The target is an alpha/beta hydrolase from Lactobacillus gasseri.

Target sequence: MKTTTIKKLPQINKVVSIAGHYNGYLGEEAGQKAKIKNKETGQPDIYSDGFKQLLPLRMHYPRQIEVLNIYGNKEDGSKSDGSVSVASAQSYKYLINGRAKSYHEVEIKGKNAQHSKLHENEEVDHLLIDLFMEIKIKNIDK

Starting binder sequence: LSLRLIRLRRRRRRGRTFRVVPARTPDGHRITIFDGRVAVDDKHPNNVLVIVPDDIDADDIIDRLADRLDR

Folding the sequences together gives this model.
């Protein structure tokens, strides 16, 4: 009985997704070809098998979670970070189904948005630092 | 089930920034749990889940973050 960890993670208040291949990687049919049909919902026009397995999140995504979805675009015409398309990462919105407390996307652009470089990307570092500094401030006020 | 996540949470430095509890989803995403209680307040923990693919160096993200939060 394995479920996605999001459904089984009490006390999680924030989720940061980085380069999530929720609808597959490039080279897979959906990961390569799918486009977001509805930008308001994040629904893709093609579902990968992995995406289908995650669809139950649409009914169970925890309402208390603030979501930050970070993904790369190399700006080389592929609309991807070289491994994960923008659309595959953006399809996470559909899995959230408007249930999260908040949802924000950050597209990291340029040569340092390559999949293998996102772990050392300075813009990503700043986003995470800001998020954790906010948590520290809130905990002090309590 | 991610029960192993809890076993790693307190074996580091006390009162520092956070604990890291790696996990994986069945679809290949690597999950890292940051427990904000370690650094600030044990009574009302704020936990952040950072989800990265298996082929992204999550340990480097964590190390870089820890280094900067200790400043």
């Amino acid at each position: 009985m394995k479920t996605t960890t999001i459904k089984k993670l009490p006390q999680i208040n924030k989720v940061v997704s980085i380069a999530g291949h929720y609808n597959g990687y490039l080279g897979e049919e959906a990961g390569q070809k799918a486009k977001i049909k509805n930008k308001e919902t994040g629904q893709p026009d093609i579902y990968s098998d992995g995406f289908k397995q995650l669809l139950p999140l649409r009914m169970h995504y925890p309402r208390q979670i603030e979501v930050l979805n970070i993904y790369g675009n190399k700006e080389d015409g592929s609309k991807s970070d070289g491994s994960v398309s923008v659309a595959s990462a953006q399809s996470y919105k559909y899995l959230i189904n408007g249930r999260a407390k908040s949802y924000h996307e950050v597209e990291i652009k340029g040569k340092n948005a390559q999949h293998s470089k996102l772990h050392e990307n300075e813009e990503v570092d700043h986003l995470l630092i800001d998020l954790f500094m906010e948590i520290k401030i809130k905990n002090i006020d309590k | 089930l991610s029960l192993r996540l809890i076993r790693l949470r307190r074996r580091r430095r006390r009162g520092r920034t956070f604990r890291v509890v790696p996990a994986r989803t069945p679809d290949g995403h690597r999950i890292t749990i940051f427990d904000g209680r370690v650094a600030v307040d044990d009574k009302h923990p704020n936990n952040v889940l950072v989800i990265v693919p298996d082929d992204i160096d999550a340990d480097d993200i964590i190390d870089r973050l820890a280094d900067r939060l200790d400043r």

Every structure and binding outcome described here is a computer prediction, with no measurement behind it.

What happens when the binder takes I56->Y and R64->K together? I56, in a loop, rests against the target's H115, while R64, in the helix, hydrogen-bonds to the backbone of target E120 and forms a salt bridge with target D125. Predicted affinity falls. The binder shifts, and Y56 gains a hydrogen bond to the backbone of target H115, but K64 only grazes the surface. Losing the arginine's polar bonds may outweigh what the tyrosine adds.

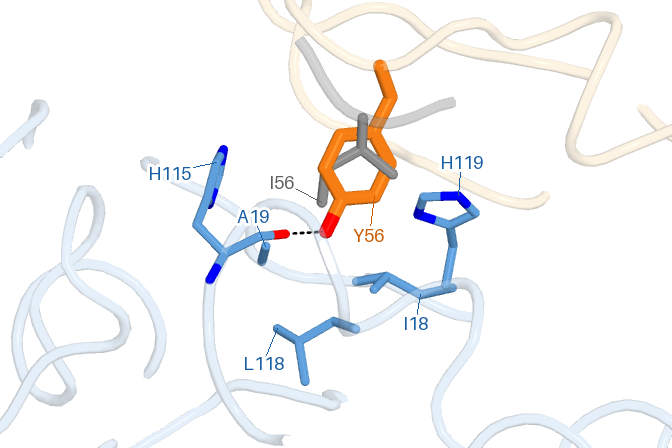
I56->Y near target H115, L118 and H119, with the old side chain gray, the new one orange and the target's residues blue. These views use one predicted model apiece and draw its polar contacts as dashes; the discussion ignores those that don't recur across predictions.

How does the binder respond to V40->N and I51->L? V40 lies against target K136, N139 and I140, and I51 touches target V15 while pairing its backbone with V16 and I18. Predicted affinity holds about level, and the parent sequence stays. L51 keeps the strand pairing, which needs no particular side chain. N40 gives up the valine's contacts, and the shifted binder loses others, including the bond from its N46 to target N13, so these seem dispensable here.

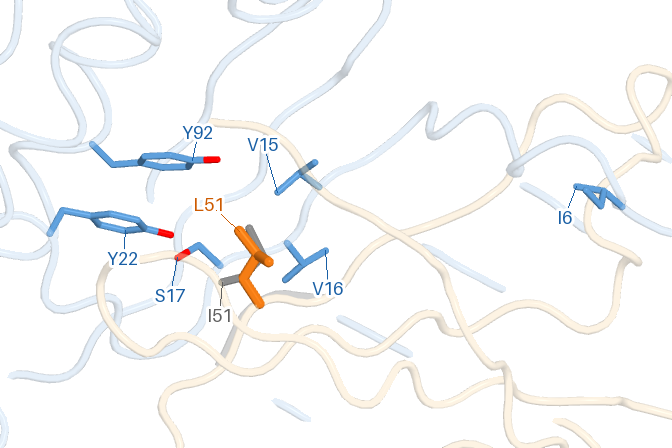
I51->L beside target V15, V16 and S17.

What about H29->E with N47->A? H29 sits against target H21 and Y22 and bonds to the H21 backbone, while N47 touches target Q11 and I12 and bonds to the Q11 backbone. This variant's predicted affinity falls. In the altered pose, E29 has no steady partner and A47 holds on only through its backbone. Both side chains lose their contacts, so either substitution could be responsible.

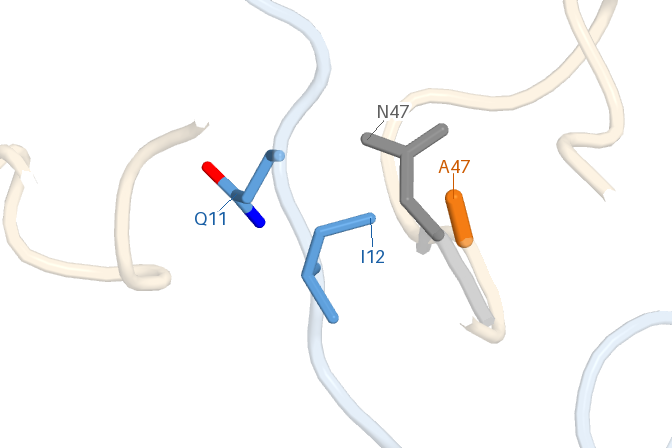
N47->A next to target Q11 and I12.

Suppose H29->E is paired with L1->M instead? L1, at the binder's tip, has no steady contact, and H29 again starts against target H21 and Y22. Predicted affinity falls. The binder moves and M1 reaches target K136, but E29 stays unengaged. Glutamate may be a poor stand-in for a ring lying against other rings, although it is not tested alone.

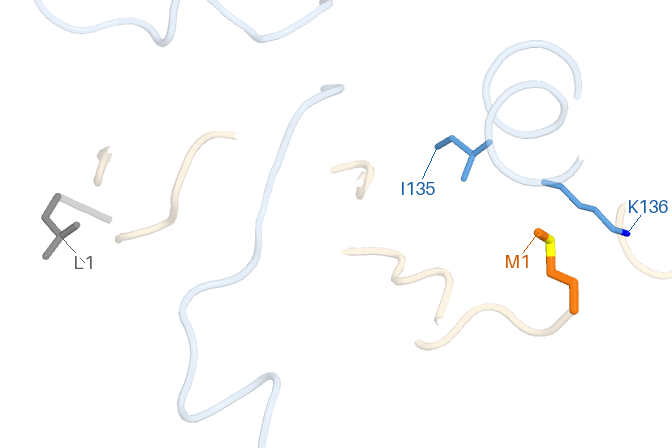
L1->M near target I135 and K136, with the old binder laid onto the new pose.

What does N46->R do by itself? This strand asparagine hydrogen-bonds to target N13 and touches I135. The result is a fall in predicted affinity. R46 merely brushes target F132 and E134, suggesting that a long, charged side chain cannot settle where the short amide fits.

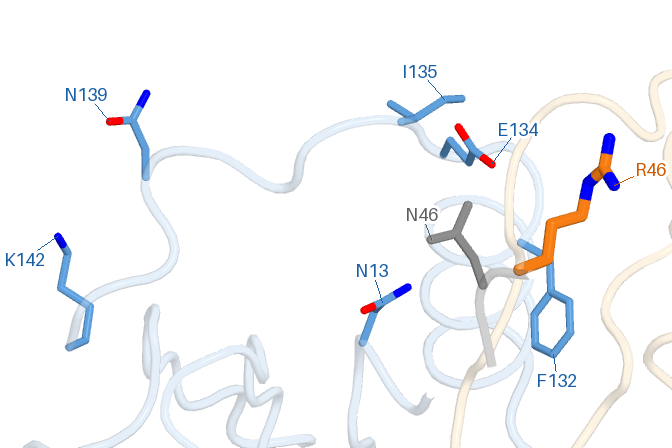
N46->R among target N13, F132, E134 and I135.

How do I31->Y and L65->A fare? I31, on a strand, has no steady contact, whereas L65, on the helix, nestles against target L128, I129 and F132. Predicted affinity falls. Y31 only skims target L57, A65 no longer reaches target I129, and the binder shifts so that its H29 leaves target H21. A methyl group probably covers this hydrophobic patch too thinly, though the tyrosine may contribute.

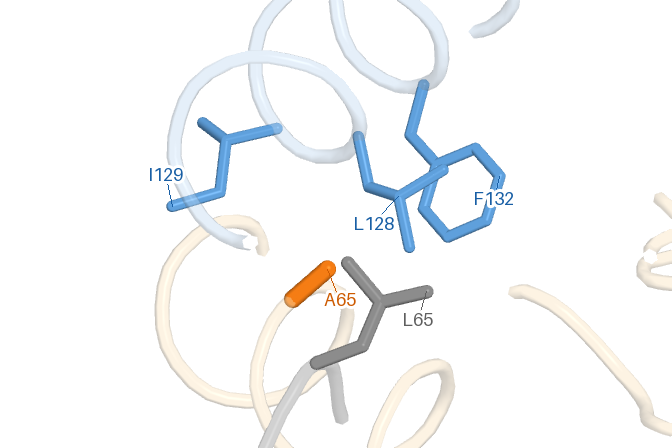
L65->A facing target L128, I129 and F132.

What follows from A39->V and L69->K? A39, on a strand, lightly touches target K136, and L69, on the helix, lies against target F132 and M133. With this pair, predicted affinity falls. The pose changes, and neither new residue keeps a steady contact. A plausible cause is that lysine brings a charge to a nonpolar surface suited to leucine.

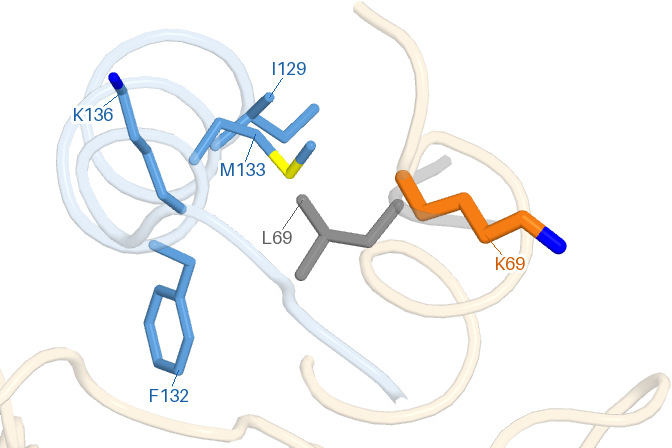
L69->K near target I129, F132 and M133.

And if L1->M is combined with D35->L? Neither the terminal L1 nor the strand residue D35 has a steady contact with the target. Predicted affinity rises sharply, and this variant becomes the parent sequence. M1 remains free, while L35 meets target I12. The binder resettles, bringing its V50 onto target V16, its I56 onto target H119 and its D27 from target L54 to G50, although its H29 loses some contacts. Replacing a charge with a hydrophobic group beside target I12 is the likelier explanation, but neither substitution is isolated.

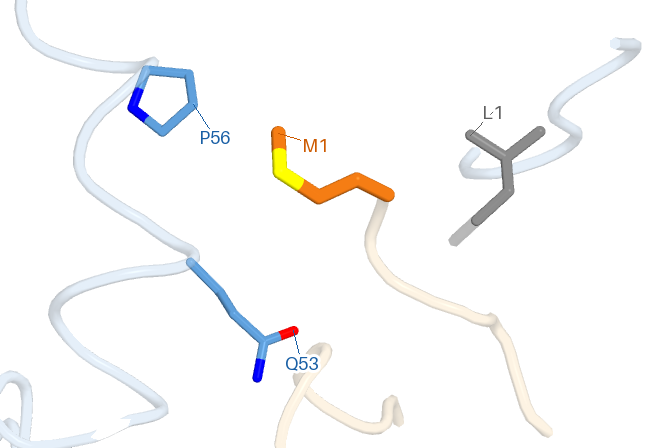
L1->M near target Q53 and P56, with the old binder laid onto the new pose.

Where do P26->I and R68->F lead? P26, in a loop, touches target Q53, and R68, on the helix, lies along target I129 and forms a salt bridge with D125. Predicted affinity falls below that of the new parent sequence. In a shifted pose, I26 loses contact, and F68 keeps only target I129. The missing salt bridge could account for this, as could a loop loosened by removing proline.

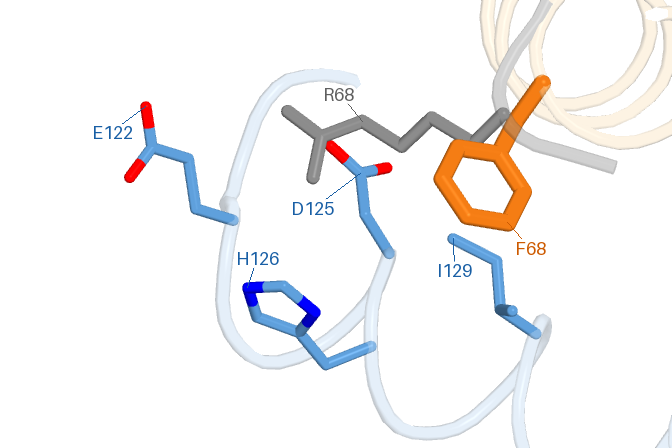
R68->F beside target D125 and I129.

What is the effect of L5->I with D27->M? Both are loop residues, L5 touching target I6 and D27 touching target G50. Predicted affinity falls steeply. Yet both contacts survive, and M27 even adds one with target Q53. The contacts do not explain the loss.

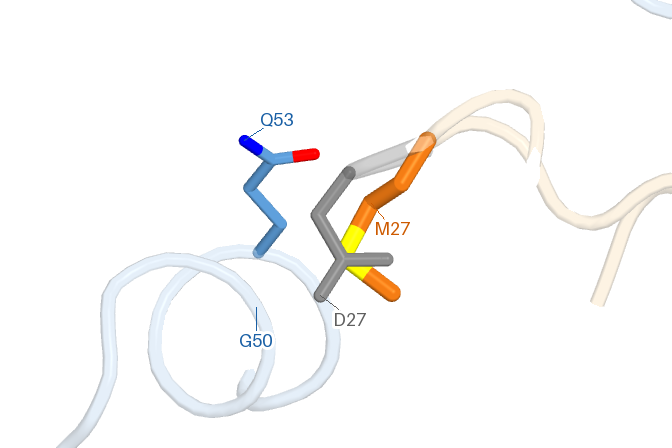
D27->M next to target G50 and Q53.

How does H29->E behave alongside I31->V? In this parent sequence, H29 rests against target H21 and Y25, and I31 just reaches target H21. There is a fall in predicted affinity. E29 retains target H21 but loses Y25, V31 has no steady contact, and the binder's I56 comes away from target L118 and H119. Every variant with glutamate at 29 has lost ground, which points toward a preference for histidine without proving it.

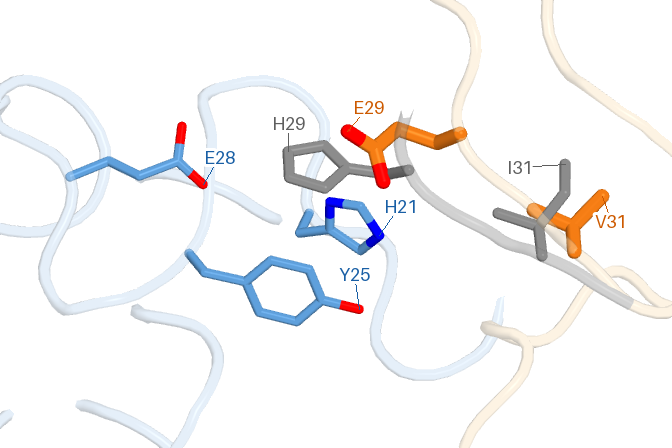
H29->E and I31->V near target H21, Y25 and E28.

What comes of V38->I and D60->L? V38, on a strand, touches target F132 and K136, and D60, on the helix, hydrogen-bonds to target H119. Predicted affinity is essentially unchanged, so neither is carried forward. I38 contacts target K14, F132 and E134, while L60 leans on target H119 without the hydrogen bond. Either gains and losses cancel, or both positions are tolerant.

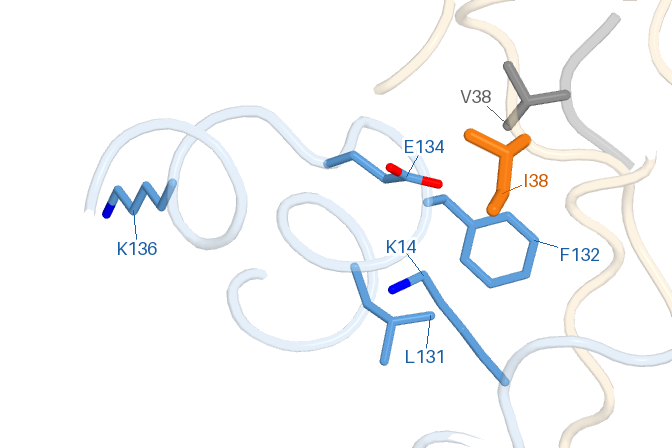
V38->I among target K14, F132, E134 and K136.

Does P45->T make a difference? P45 sits in the strand that pairs with the target and only grazes target N13. Predicted affinity rises, and the substitution joins the parent sequence. T45 makes no more contact than proline did, but its neighbors do: binder H44 meets target I135, and binder N46 gains a hydrogen bond to target K14. Proline restricts the backbone and lacks an amide hydrogen, so replacing it probably lets this stretch settle more favorably.

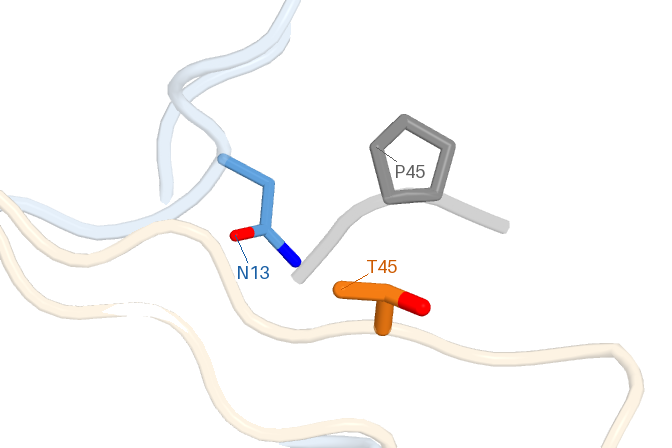
P45->T beside target N13.

What does N46->R do in this setting? N46 now hydrogen-bonds to target N13 and K14 and to the backbone of target F132 and E134. Predicted affinity falls a long way. R46 lies against target N13 and I135 but makes none of those bonds. The same substitution costs more than before, plausibly because the asparagine now has a richer network to lose.

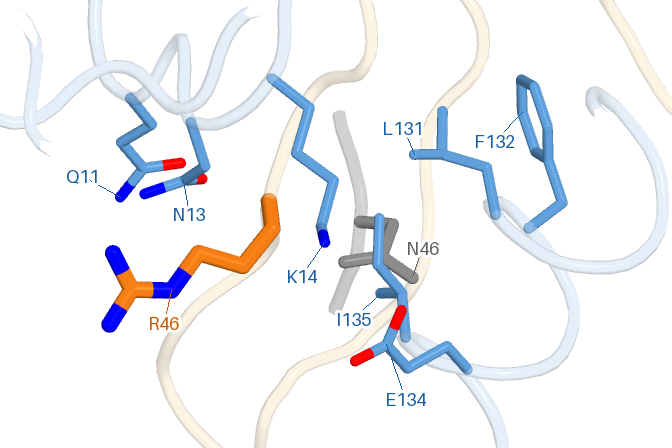
N46->R surrounded by target N13, K14, F132, E134 and I135.

What if D60->V is made alone? The helix aspartate both touches and hydrogen-bonds to target H119. Predicted affinity hardly moves, and the parent sequence is retained. V60 keeps the contact without the bond. Together with the earlier leucine, this suggests that the hydrogen bond offers little over simple packing.

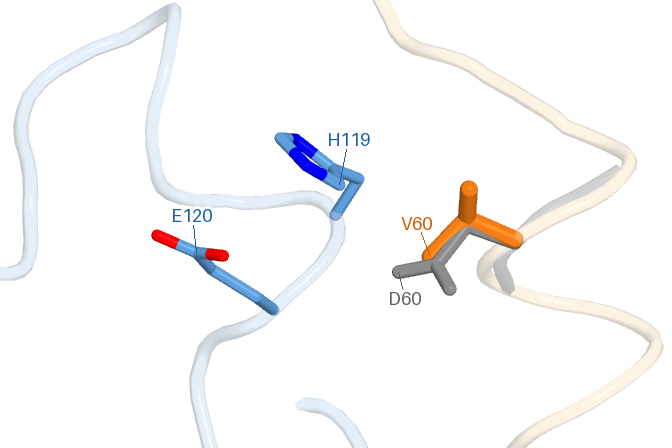
D60->V near target H119 and E120.

How is H29->W received? The histidine lies against target H21 and Y25 and now also hydrogen-bonds to target E28. A large fall in predicted affinity follows. W29 contacts target G20, H21 and Y22 instead, and the binder shifts, its P26 and D27 leaving target G50, Q53 and L54. The bulky ring seems to displace the neighboring loop. Histidine's compact, polar ring may offer a fit that neither tryptophan nor glutamate reproduces.

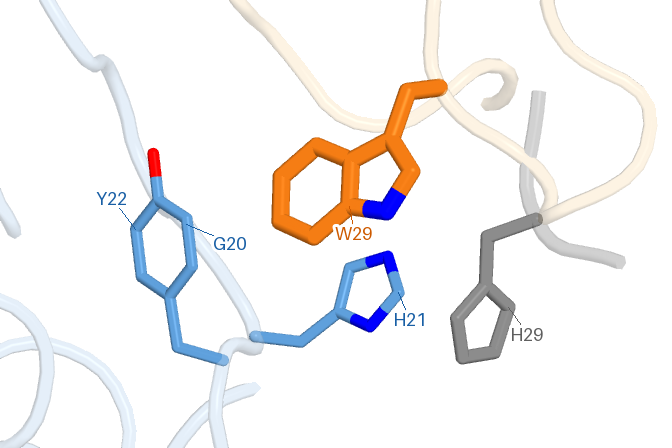
H29->W near target G20, H21 and Y22, with the old binder laid onto the new pose.

What happens with D27->N? The loop aspartate rests against target G50, and asparagine has nearly the same shape without the charge. Predicted affinity falls. N27 keeps that contact and adds a hydrogen bond from its backbone to target Q53, so the contacts offer no explanation. The methionine variant also removed this negative charge, which may therefore matter, though no charged partner is evident.

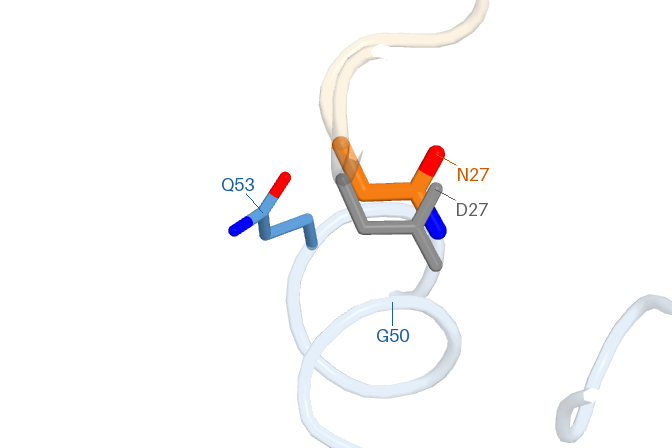
D27->N beside target G50 and Q53.

The best design overall carries L1->M, D35->L and P45->T. Its predicted affinity is far above that of the starting binder, and its interface is modelled with confidence.

Final binder sequence: MSLRLIRLRRRRRRGRTFRVVPARTPDGHRITIFLGRVAVDDKHTNNVLVIVPDDIDADDIIDRLADRLDR

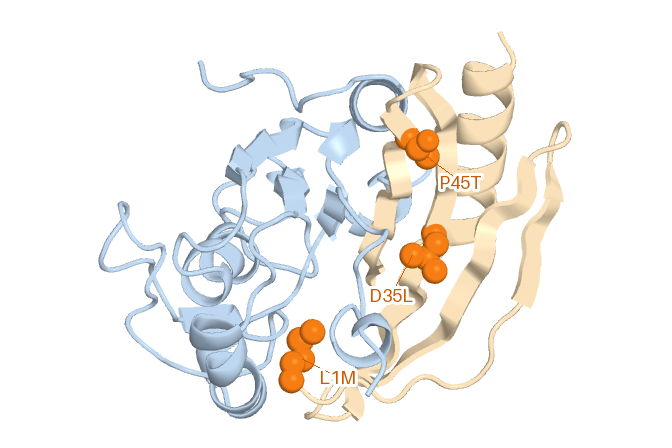
The whole final complex, with the target pale blue, the binder pale orange and the side chains changed by L1->M, D35->L and P45->T as orange spheres.

The predictions favor a binder whose strand from N47 to I51 pairs backbone to backbone with target residues N13 to I18, supported by nonpolar side chains at binder positions 48 to 53. Just before it, they favor asparagine at 46 for its hydrogen bonds and threonine over proline at 45. Leucine at binder position 35, against target I12, accompanies the largest gain.

On the binder's helix, the favored pattern is leucine at 65 and 69, covering target L128, I129, F132 and M133, and arginine at 64 and 68, pairing with target D125, though this evidence comes from paired substitutions. Elsewhere, the predictions prefer histidine at binder position 29, against target H21, Y25 and E28, and aspartate at 27, beside target G50. Binder position 60 accepts a nonpolar side chain, and 38, 40 and 51 appear tolerant of the changes tried.

The binder changes they discourage are arginine at 46, bulk or an acid at 29, removal of the charge at 27, shrinking or charging the helix leucines, and giving up the salt bridges to target D125.